# Stepwise mutation of a minibinder against a Mycobacteriales protein

The target is the mycothiol-dependent maleylpyruvate isomerase metal-binding domain-containing protein from Mycobacteriales.

Target sequence: MTVTDADLRLLSRATDGFGAVLARTDLTGDDASRCAGWTFRDVANHVLGGAIRYEHYFAGGDPAEVAWSRTHDHAGDDAAAAHRRLSAALDARIVGHRDSAITLHHPLADIDVPTLLVLRVQELVLHGWDIASVAAPAVAIDPELGAFLLERGAPVRALLRDHGALGPASDAGTSDAGDSLTARVLAAWGRGL

Starting binder sequence: SDEEIRRIIDRLAALVAEQFGPEGANVIRGAEGLMRRIIRRYPARFAAIARRGRPEDLTGMQRISLFDLLLVARDHQRRRRAQ

Modelled complex:
């Protein structure tokens, strides 16, 4: 399976969307995100460090060599600029390997390039929501990205569950909240308990 | 407190053992100094995880946080062996 032009367009849109969230968010305080025990800055640093980790896997590197990225402050003084730089480096690797059959040694499981792309898109979209929805609880996930994460993401969610990285999909939303695309995406990817 | 942090470490190690296997618990417990530093830096995150009873009660981000601890602890152990 290859990475399509449509996949790359969606990756670019997700990257820009998260960048926009960072650009309008004050990361200097202790503001709590939707992730219990995580500040906005913690969530931002997780996504920024993720770009470093994912790029490292393309080099065939031992995941342990980038463990430092999990506890480092990548955001600095301009998180949106750090995001653009780190994402550009990762995206160049994805583009360069779009037709490659290489195996990426993710610490949870060996994955292919299309799977890594789905993981990156879900990180960008869902963590964007984890920050933006605090001030704007009704903020919606982009419909095209949401549909991608529901359908194309289903095998990746199964992989994550098999390795203990994702809990059961929530079906406990209210009847009116549980029918929206945003609510379905959130439930599928472990939000909304 | 130091006693509360020790209880958190023990709970995190138990959850890691249930989620990722018993060798992970040994790696966590063997890196106590590092675990104390990480918990002091992110106290709300790890206190919230430690209050959970079972892996199935954890959110996706809480599972990822346990995995992060395990990877950081393994890297710590690897670096010590190389010295």
């Amino acid at each position: 399976m290859t990475v399509t032009d449509a996949d790359l367009r969606l990756l670019s849109r997700a990257t820009d969307g998260f960048g926009a969230v960072l650009a309008r968010t004050d990361l200097t305080g202790d503001d709590a995100s939707r992730c219990a025990g995580w500040t906005f800055r913690d969530v931002a640093n997780h996504v920024l460090g993720g770009a470093i980790r994912y790029e490292h896997y393309f080099a065939g590197g031992d995941p342990a060599e980038v463990a430092w990225s999990r506890t480092h402050d990548h955001a600095g003084d301009d998180a949106a600029a750090a995001h653009r730089r780190l994402s550009a480096a990762l995206d160049a690797r994805i583009v360069g390997h779009r037709d490659s059959a290489i195996t990426l040694h993710h610490p949870l499981a060996d994955i292919d390039v299309p799977t890594l792309l789905v993981l990156r898109v879900q990180e960008l979209v869902l963590h964007g929501w984890d920050i933006a929805s605090v001030a704007a609880p009704a903020v919606a996930i982009d419909p095209e990205l949401g549909a991608f994460l529901l359908e194309r993401g289903a095998p990746v969610r199964a992989l994550l569950r098999d390795h203990g990285a994702l809990g059961p999909a929530s079906d406990a939303g209210t009847s009116d909240a549980g029918d929206s695309l945003t609510a379905r995406v959130l439930a599928a990817w472990g939000r909304g308990l | 407190s130091d006693e509360e942090i020790r209880r958190i470490i023990d709970r995190l190690a138990a959850l890691v053992a249930e989620q990722f296997g018993p060798e992970g618990a040994n790696v966590i417990r063997g890196a106590e100094g590092l675990m104390r530093r990480i918990i002091r830096r992110y106290p709300a995150r790890f206190a919230a995880i430690a209050r959970r009873g079972r892996p199935e009660d954890l959110t996706g981000m809480q599972r990822i946080s346990l995995f992060d601890l395990l990877l950081v602890a393994r890297d710590h152990q690897r670096r010590r062996r190389a010295q």

All structures and binding effects described here are computed predictions, not laboratory measurements.

Step 1. The mutation p.Arg51Ala shortens a side chain in binder helix 4 that has no consistent contact with the target. Predicted binding places the variant level with the starting design, which remains the current lead. Ala51 makes no lasting contact either, so this position probably contributes little to the interface.

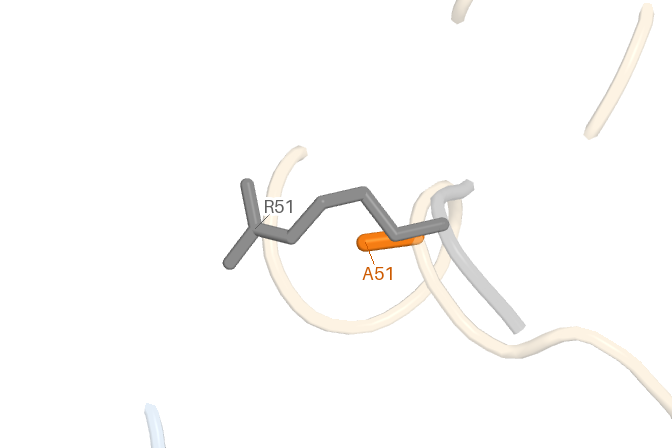
Binder mutation p.Arg51Ala, with the old side chain gray and the new one orange; target residues, blue in the close-ups, are too distant to be drawn here. Only one of the repeated predictions is pictured each time, with dashes for its possible hydrogen bonds; only those that persist from model to model count as bonds in the text.

Step 2. In binder helix 3, p.Arg41His replaces an arginine that grazes target Thr71. The variant is predicted to be a worse binder than the current lead and is dropped. Its position on the target becomes uncertain. Histidine may lack the reach of arginine, although so light a contact explains the loss only in part.

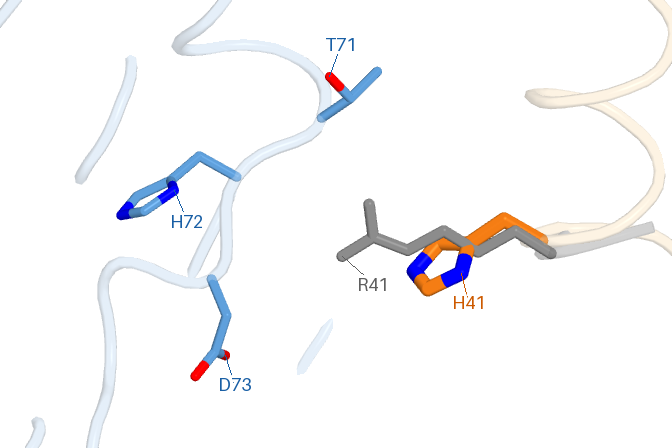
Binder mutation p.Arg41His with target Thr71, His72 and Asp73.

Step 3. Binder Ile64, in helix 5, lightly touches target His46 and Ala165. If p.Ile64Val is made, binding is expected to be better, and the variant becomes the current lead. Val64 retains only the faint contact with His46. A side chain one carbon smaller may let the helix settle more comfortably, but the contacts offer no clear explanation.

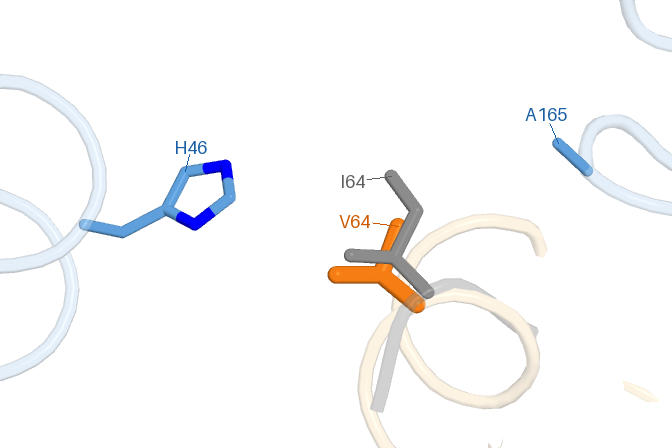
Binder mutation p.Ile64Val with target His46 and Ala165.

Step 4. The mutation p.Val72Asn alters a residue in binder helix 5 that rests against target Arg70. Modelled binding is greatly diminished, and Val72 stays. No reliable arrangement of the complex emerges. Valine probably covers the hydrocarbon portion of the arginine side chain, a role poorly suited to the polar amide of asparagine.

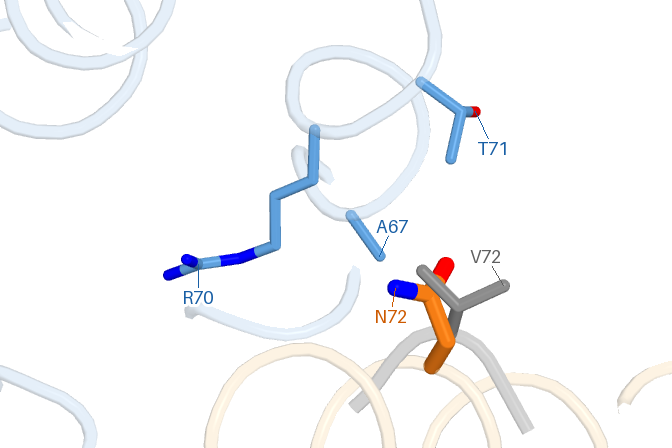
Binder mutation p.Val72Asn with target Ala67, Arg70 and Thr71.

Step 5. Binder Met61, in helix 5, nestles among target Cys35, Trp38, His46 and His127, and p.Met61Phe gives it an aromatic ring. According to the prediction, the variant binds far worse than the current lead, so it is discarded. It cannot be placed on the target with confidence. The pocket seems to suit a flexible, nonpolar chain and may be unable to accommodate a rigid ring.

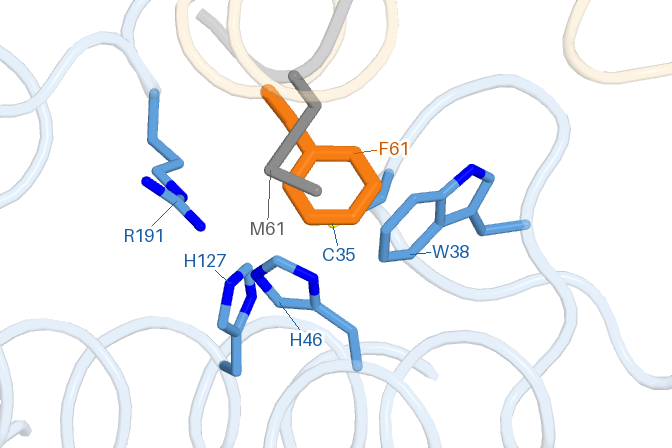
Binder mutation p.Met61Phe with target Cys35, Trp38, His46, His127 and Arg191.

Step 6. The mutation p.Arg45Lys exchanges one basic residue for another in binder helix 4. Arg45 lies against target Gly37 and Trp38, donates a hydrogen bond to the Gly37 backbone and forms a salt bridge with target Asp42. Predicted binding puts the variant far below the current lead, and arginine is kept. The binding geometry is no longer well defined. Positive charge alone appears insufficient, perhaps because the single amino group of lysine cannot serve both polar partners as the broad guanidinium group does.

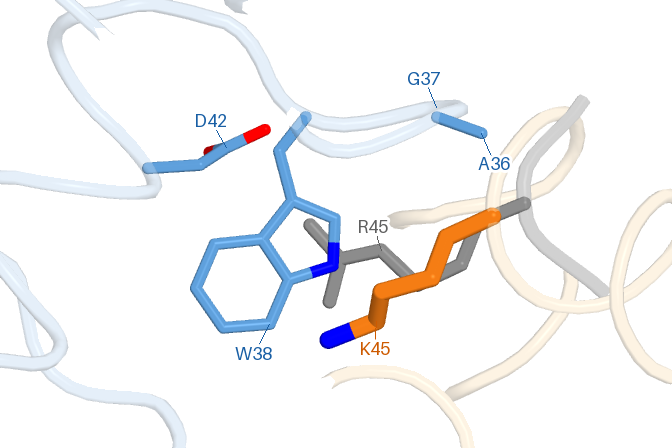
Binder mutation p.Arg45Lys with target Ala36, Gly37, Trp38 and Asp42.

Step 7. At the same binder position, p.Arg45Ile puts a branched hydrocarbon in place of the arginine that engages target Gly37, Trp38 and Asp42. This variant is modelled as a much worse binder than the current lead and is set aside. Again, no dependable complex results. Isoleucine can supply neither the hydrogen bond nor the salt bridge, which likely accounts for the loss.

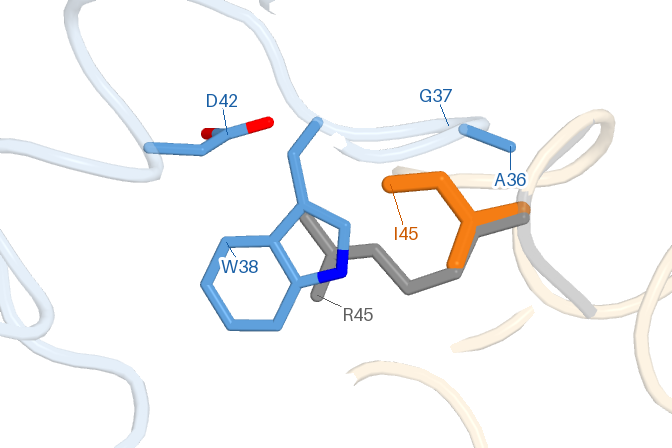
Binder mutation p.Arg45Ile, laid onto the earlier design's pose, with target Ala36, Gly37, Trp38 and Asp42.

Step 8. Binder Gln19, in helix 1, makes glancing contact with target His163 and Gly164. With p.Gln19Val, binding is expected to improve, and the mutation joins p.Ile64Val in the current lead. Val19 sits snugly against Gly164. Glycine leaves the backbone of this target loop exposed, and a nonpolar side chain may cover it better than a mobile, polar glutamine.

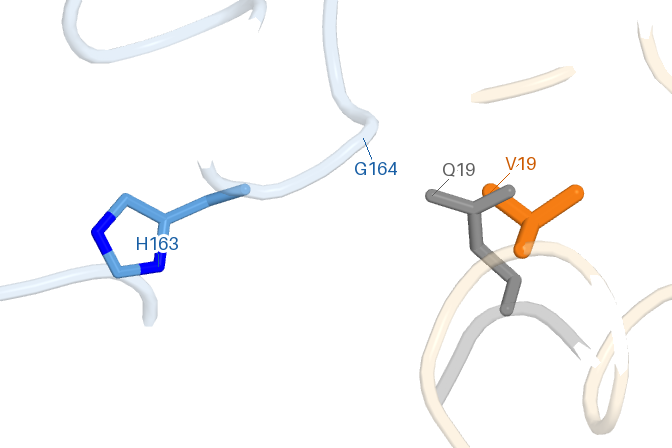
Binder mutation p.Gln19Val with target His163 and Gly164.

Step 9. Near the end of binder helix 5, p.Arg78Tyr replaces an arginine that brushes target Asp62 and Ala64. Computed binding is diminished, and the current lead stands. Tyr78 finds no regular partner on the target. Removing the positive charge may forfeit a loose attraction to Asp62, although the original contact is marginal.

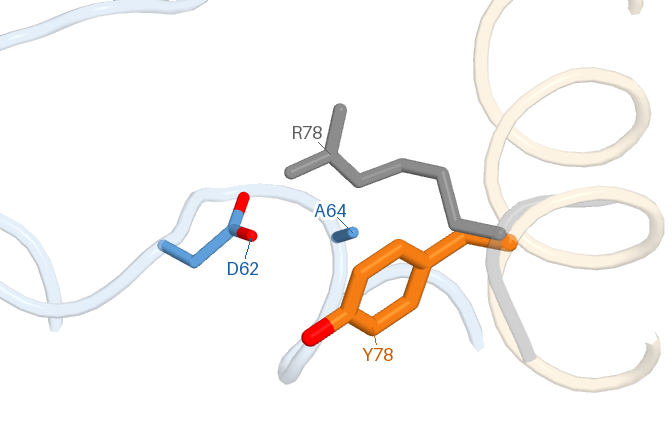
Binder mutation p.Arg78Tyr with target Asp62 and Ala64.

Step 10. The mutation p.Arg45Leu returns to the binder arginine that bonds with target Gly37 and Asp42 and leans on Trp38. The prediction has this variant binding far worse than the current lead, and it is not retained. Its placement on the target is unresolved. Together with the lysine and isoleucine results, this suggests that the site needs the combined reach, charge and hydrogen bonding of arginine.

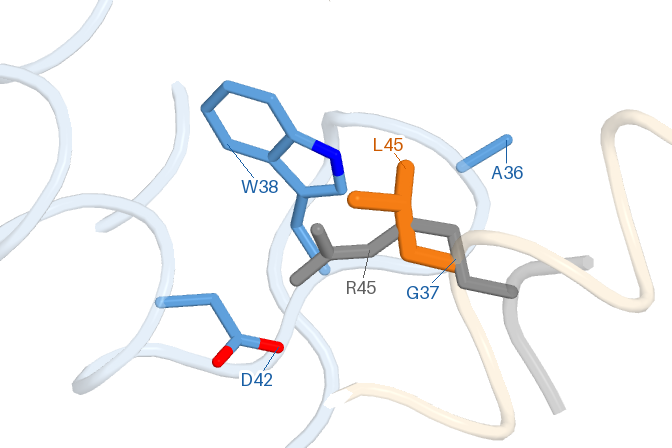
Binder mutation p.Arg45Leu with target Ala36, Gly37, Trp38 and Asp42.

Step 11. Binder Arg63, in helix 5, runs along target Ala165, Leu166 and Gly167 and hydrogen bonds to the backbone of target Gly164; p.Arg63Glu reverses its charge. Modelled binding ranks far below that of the current lead, which is unchanged. The variant adopts no convincing position on the target. A plausible cause is that the negative carboxylate is unwelcome beside the loop's backbone carbonyl oxygens.

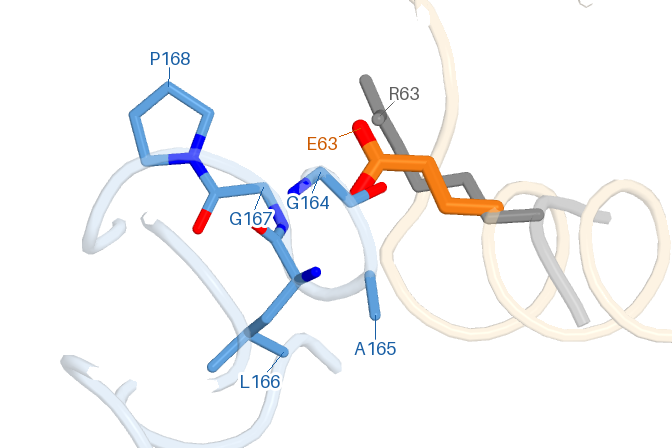
Binder mutation p.Arg63Glu with target Gly164, Ala165, Leu166, Gly167 and Pro168.

Step 12. The mutation p.Arg63Ile makes the same binder residue, which lines target Gly164 to Gly167, nonpolar. The variant is predicted to be about as good a binder as the current lead, so Arg63 stays. Ile63 presses against Gly164 and Ala165 without the hydrogen bond, while binder Val19 and Phe20 lose their packing with Gly164. The hydrogen bond and positive charge thus seem replaceable, pointing to the acidic group as the problem with glutamate.

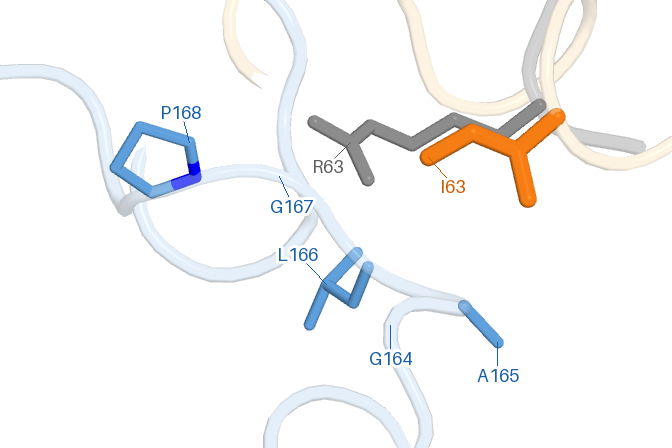
Binder mutation p.Arg63Ile with target Gly164, Ala165, Leu166, Gly167 and Pro168.

Step 13. In binder helix 5, Phe67 lies against target Pro107 and Leu108. If p.Phe67Tyr adds a hydroxyl to its ring, binding is expected to be poorer, and phenylalanine is retained. Tyr67 keeps both contacts and gains a hydrogen bond to the Leu108 backbone. That bond may not repay the cost of taking a hydroxyl out of water and fitting it against a nonpolar patch.

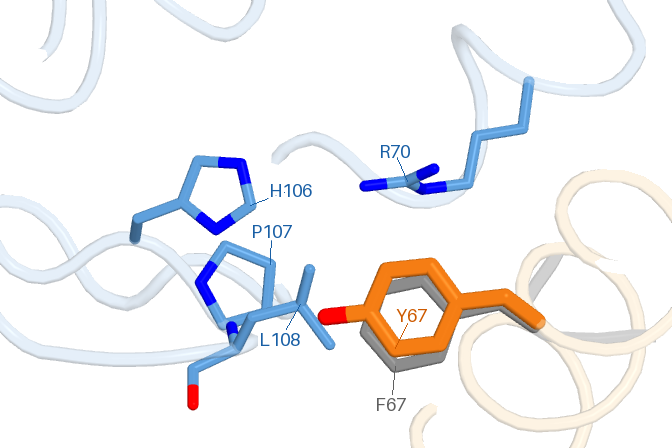
Binder mutation p.Phe67Tyr with target Arg70, His106, Pro107 and Leu108.

Step 14. The mutation p.Met61Glu introduces an acid where binder Met61 meets target Cys35, Trp38 and His127. Predicted binding is sharply diminished, and the variant is dropped. Glu61 keeps these contacts and forms a salt bridge with target Arg191. Elsewhere, binder Tyr42 gains a hydrogen bond to the backbone of target Thr71, and binder Arg45 gains packing against target Asp42. The added contacts do not explain the decline; the cost of burying a charge in the methionine's pocket probably outweighs them.

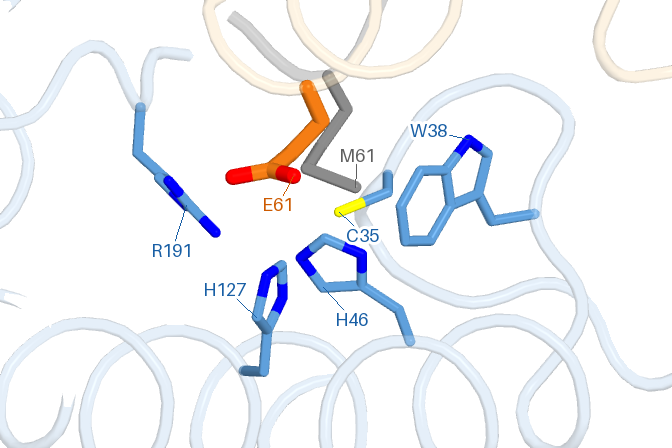
Binder mutation p.Met61Glu with target Cys35, Trp38, His46, His127 and Arg191.

Step 15. Binder Ala44, in helix 4, only skims target Gly37, and p.Ala44Ser gives it a hydroxyl. According to the prediction, the variant binds much like the current lead, and it is not carried forward. Ser44 makes the same slight contact, suggesting that either small residue fits at this edge of the interface.

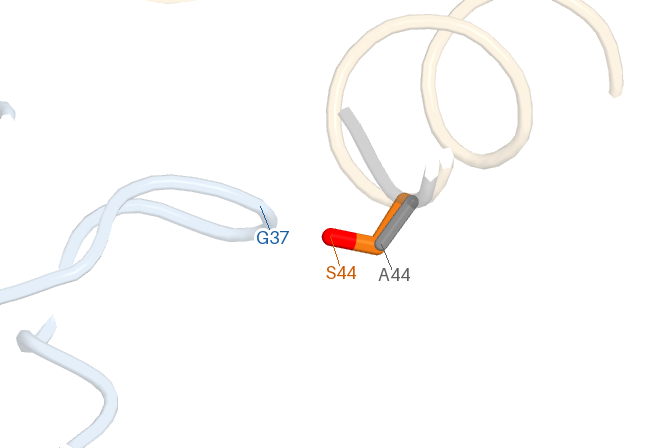
Binder mutation p.Ala44Ser with target Gly37.

Step 16. The mutation p.Leu71Met changes a residue in binder helix 5 that contacts target Arg70 and Pro107. Computed binding places the variant above the current lead, which it replaces. Met71 keeps both partners, and nearby binder Phe67 now also packs against Arg70. The unbranched, more flexible methionine may allow these side chains to fit together more closely.

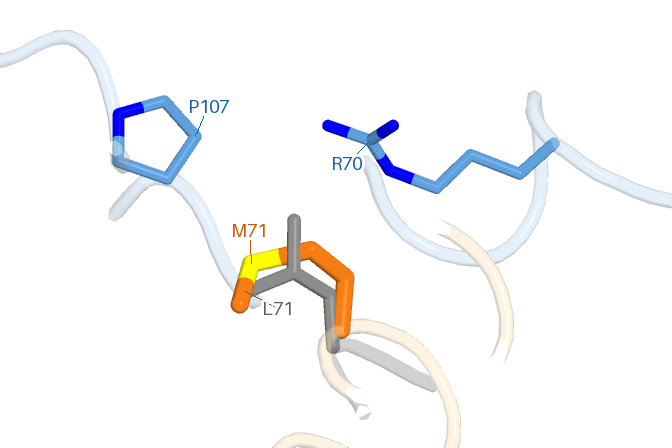
Binder mutation p.Leu71Met with target Arg70 and Pro107.

Step 17. In binder helix 1, p.Val19Leu enlarges the side chain that sits on target Gly164. The variant is expected to be roughly as good a binder as the current lead, and Val19 is kept. Leu19 touches target His163 and Gly164 only lightly. Since both residues fare similarly, nonpolar character may matter more here than close packing.

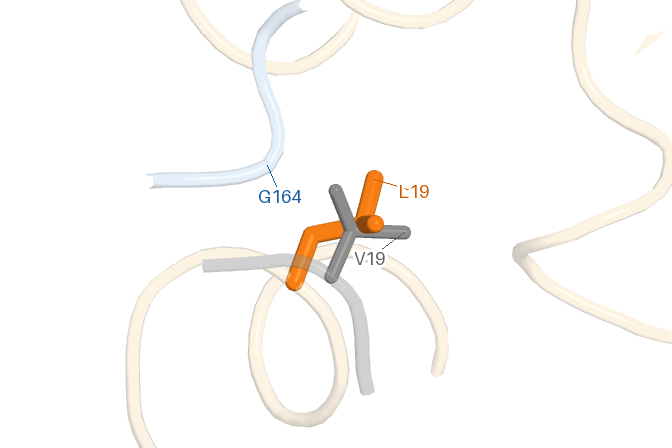
Binder mutation p.Val19Leu with target Gly164.

The best design overall is the lead from step 16, carrying p.Gln19Val, p.Ile64Val and p.Leu71Met. It is predicted to bind far better than the starting design, through a confidently modelled interface.

Final binder sequence: SDEEIRRIIDRLAALVAEVFGPEGANVIRGAEGLMRRIIRRYPARFAAIARRGRPEDLTGMQRVSLFDLLMVARDHQRRRRAQ

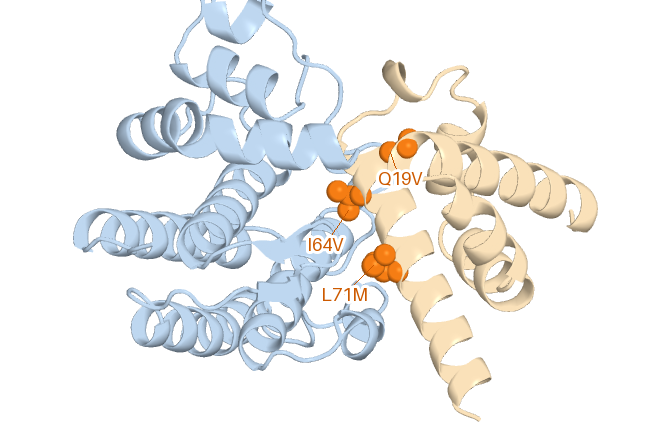
The final complex, with the target pale blue, the binder pale orange and the side chains that differ from the start shown as orange spheres.

The predictions favor a binder that engages the Cys35 to Asp42 region of this target with two well-matched side chains. Binder position 45 calls for arginine, which bonds to target Asp42 and the Gly37 backbone; lysine, isoleucine and leucine are all poor substitutes. Binder position 61 favors flexible, nonpolar methionine among target Cys35, Trp38 and His127, rather than an aromatic ring or an acid. Binder Ser65, which was not varied, adds a hydrogen bond to Trp38.

Around target Arg70, Pro107 and Leu108, the predictions favor nonpolar packing from binder Phe67, Met71 and Val72, alongside the untested salt bridge from binder Asp68 to Arg70. The target loop from Gly164 to Gly167 suits valine or leucine at binder position 19 and arginine or isoleucine at 63. Valine is preferred to isoleucine at binder position 64, and the peripheral binder arginines are best kept at 41, which hydrogen bonds to the target Thr71 backbone in the final design, and at 78. Binder positions 44 and 51 tolerate the small residues tried.

The predictions chiefly warn against replacing binder Arg45 or Met61, placing an acid at binder position 63, and adding polar groups at binder positions 67 or 72. An extra hydrogen bond or salt bridge is not in itself a sign of better predicted binding.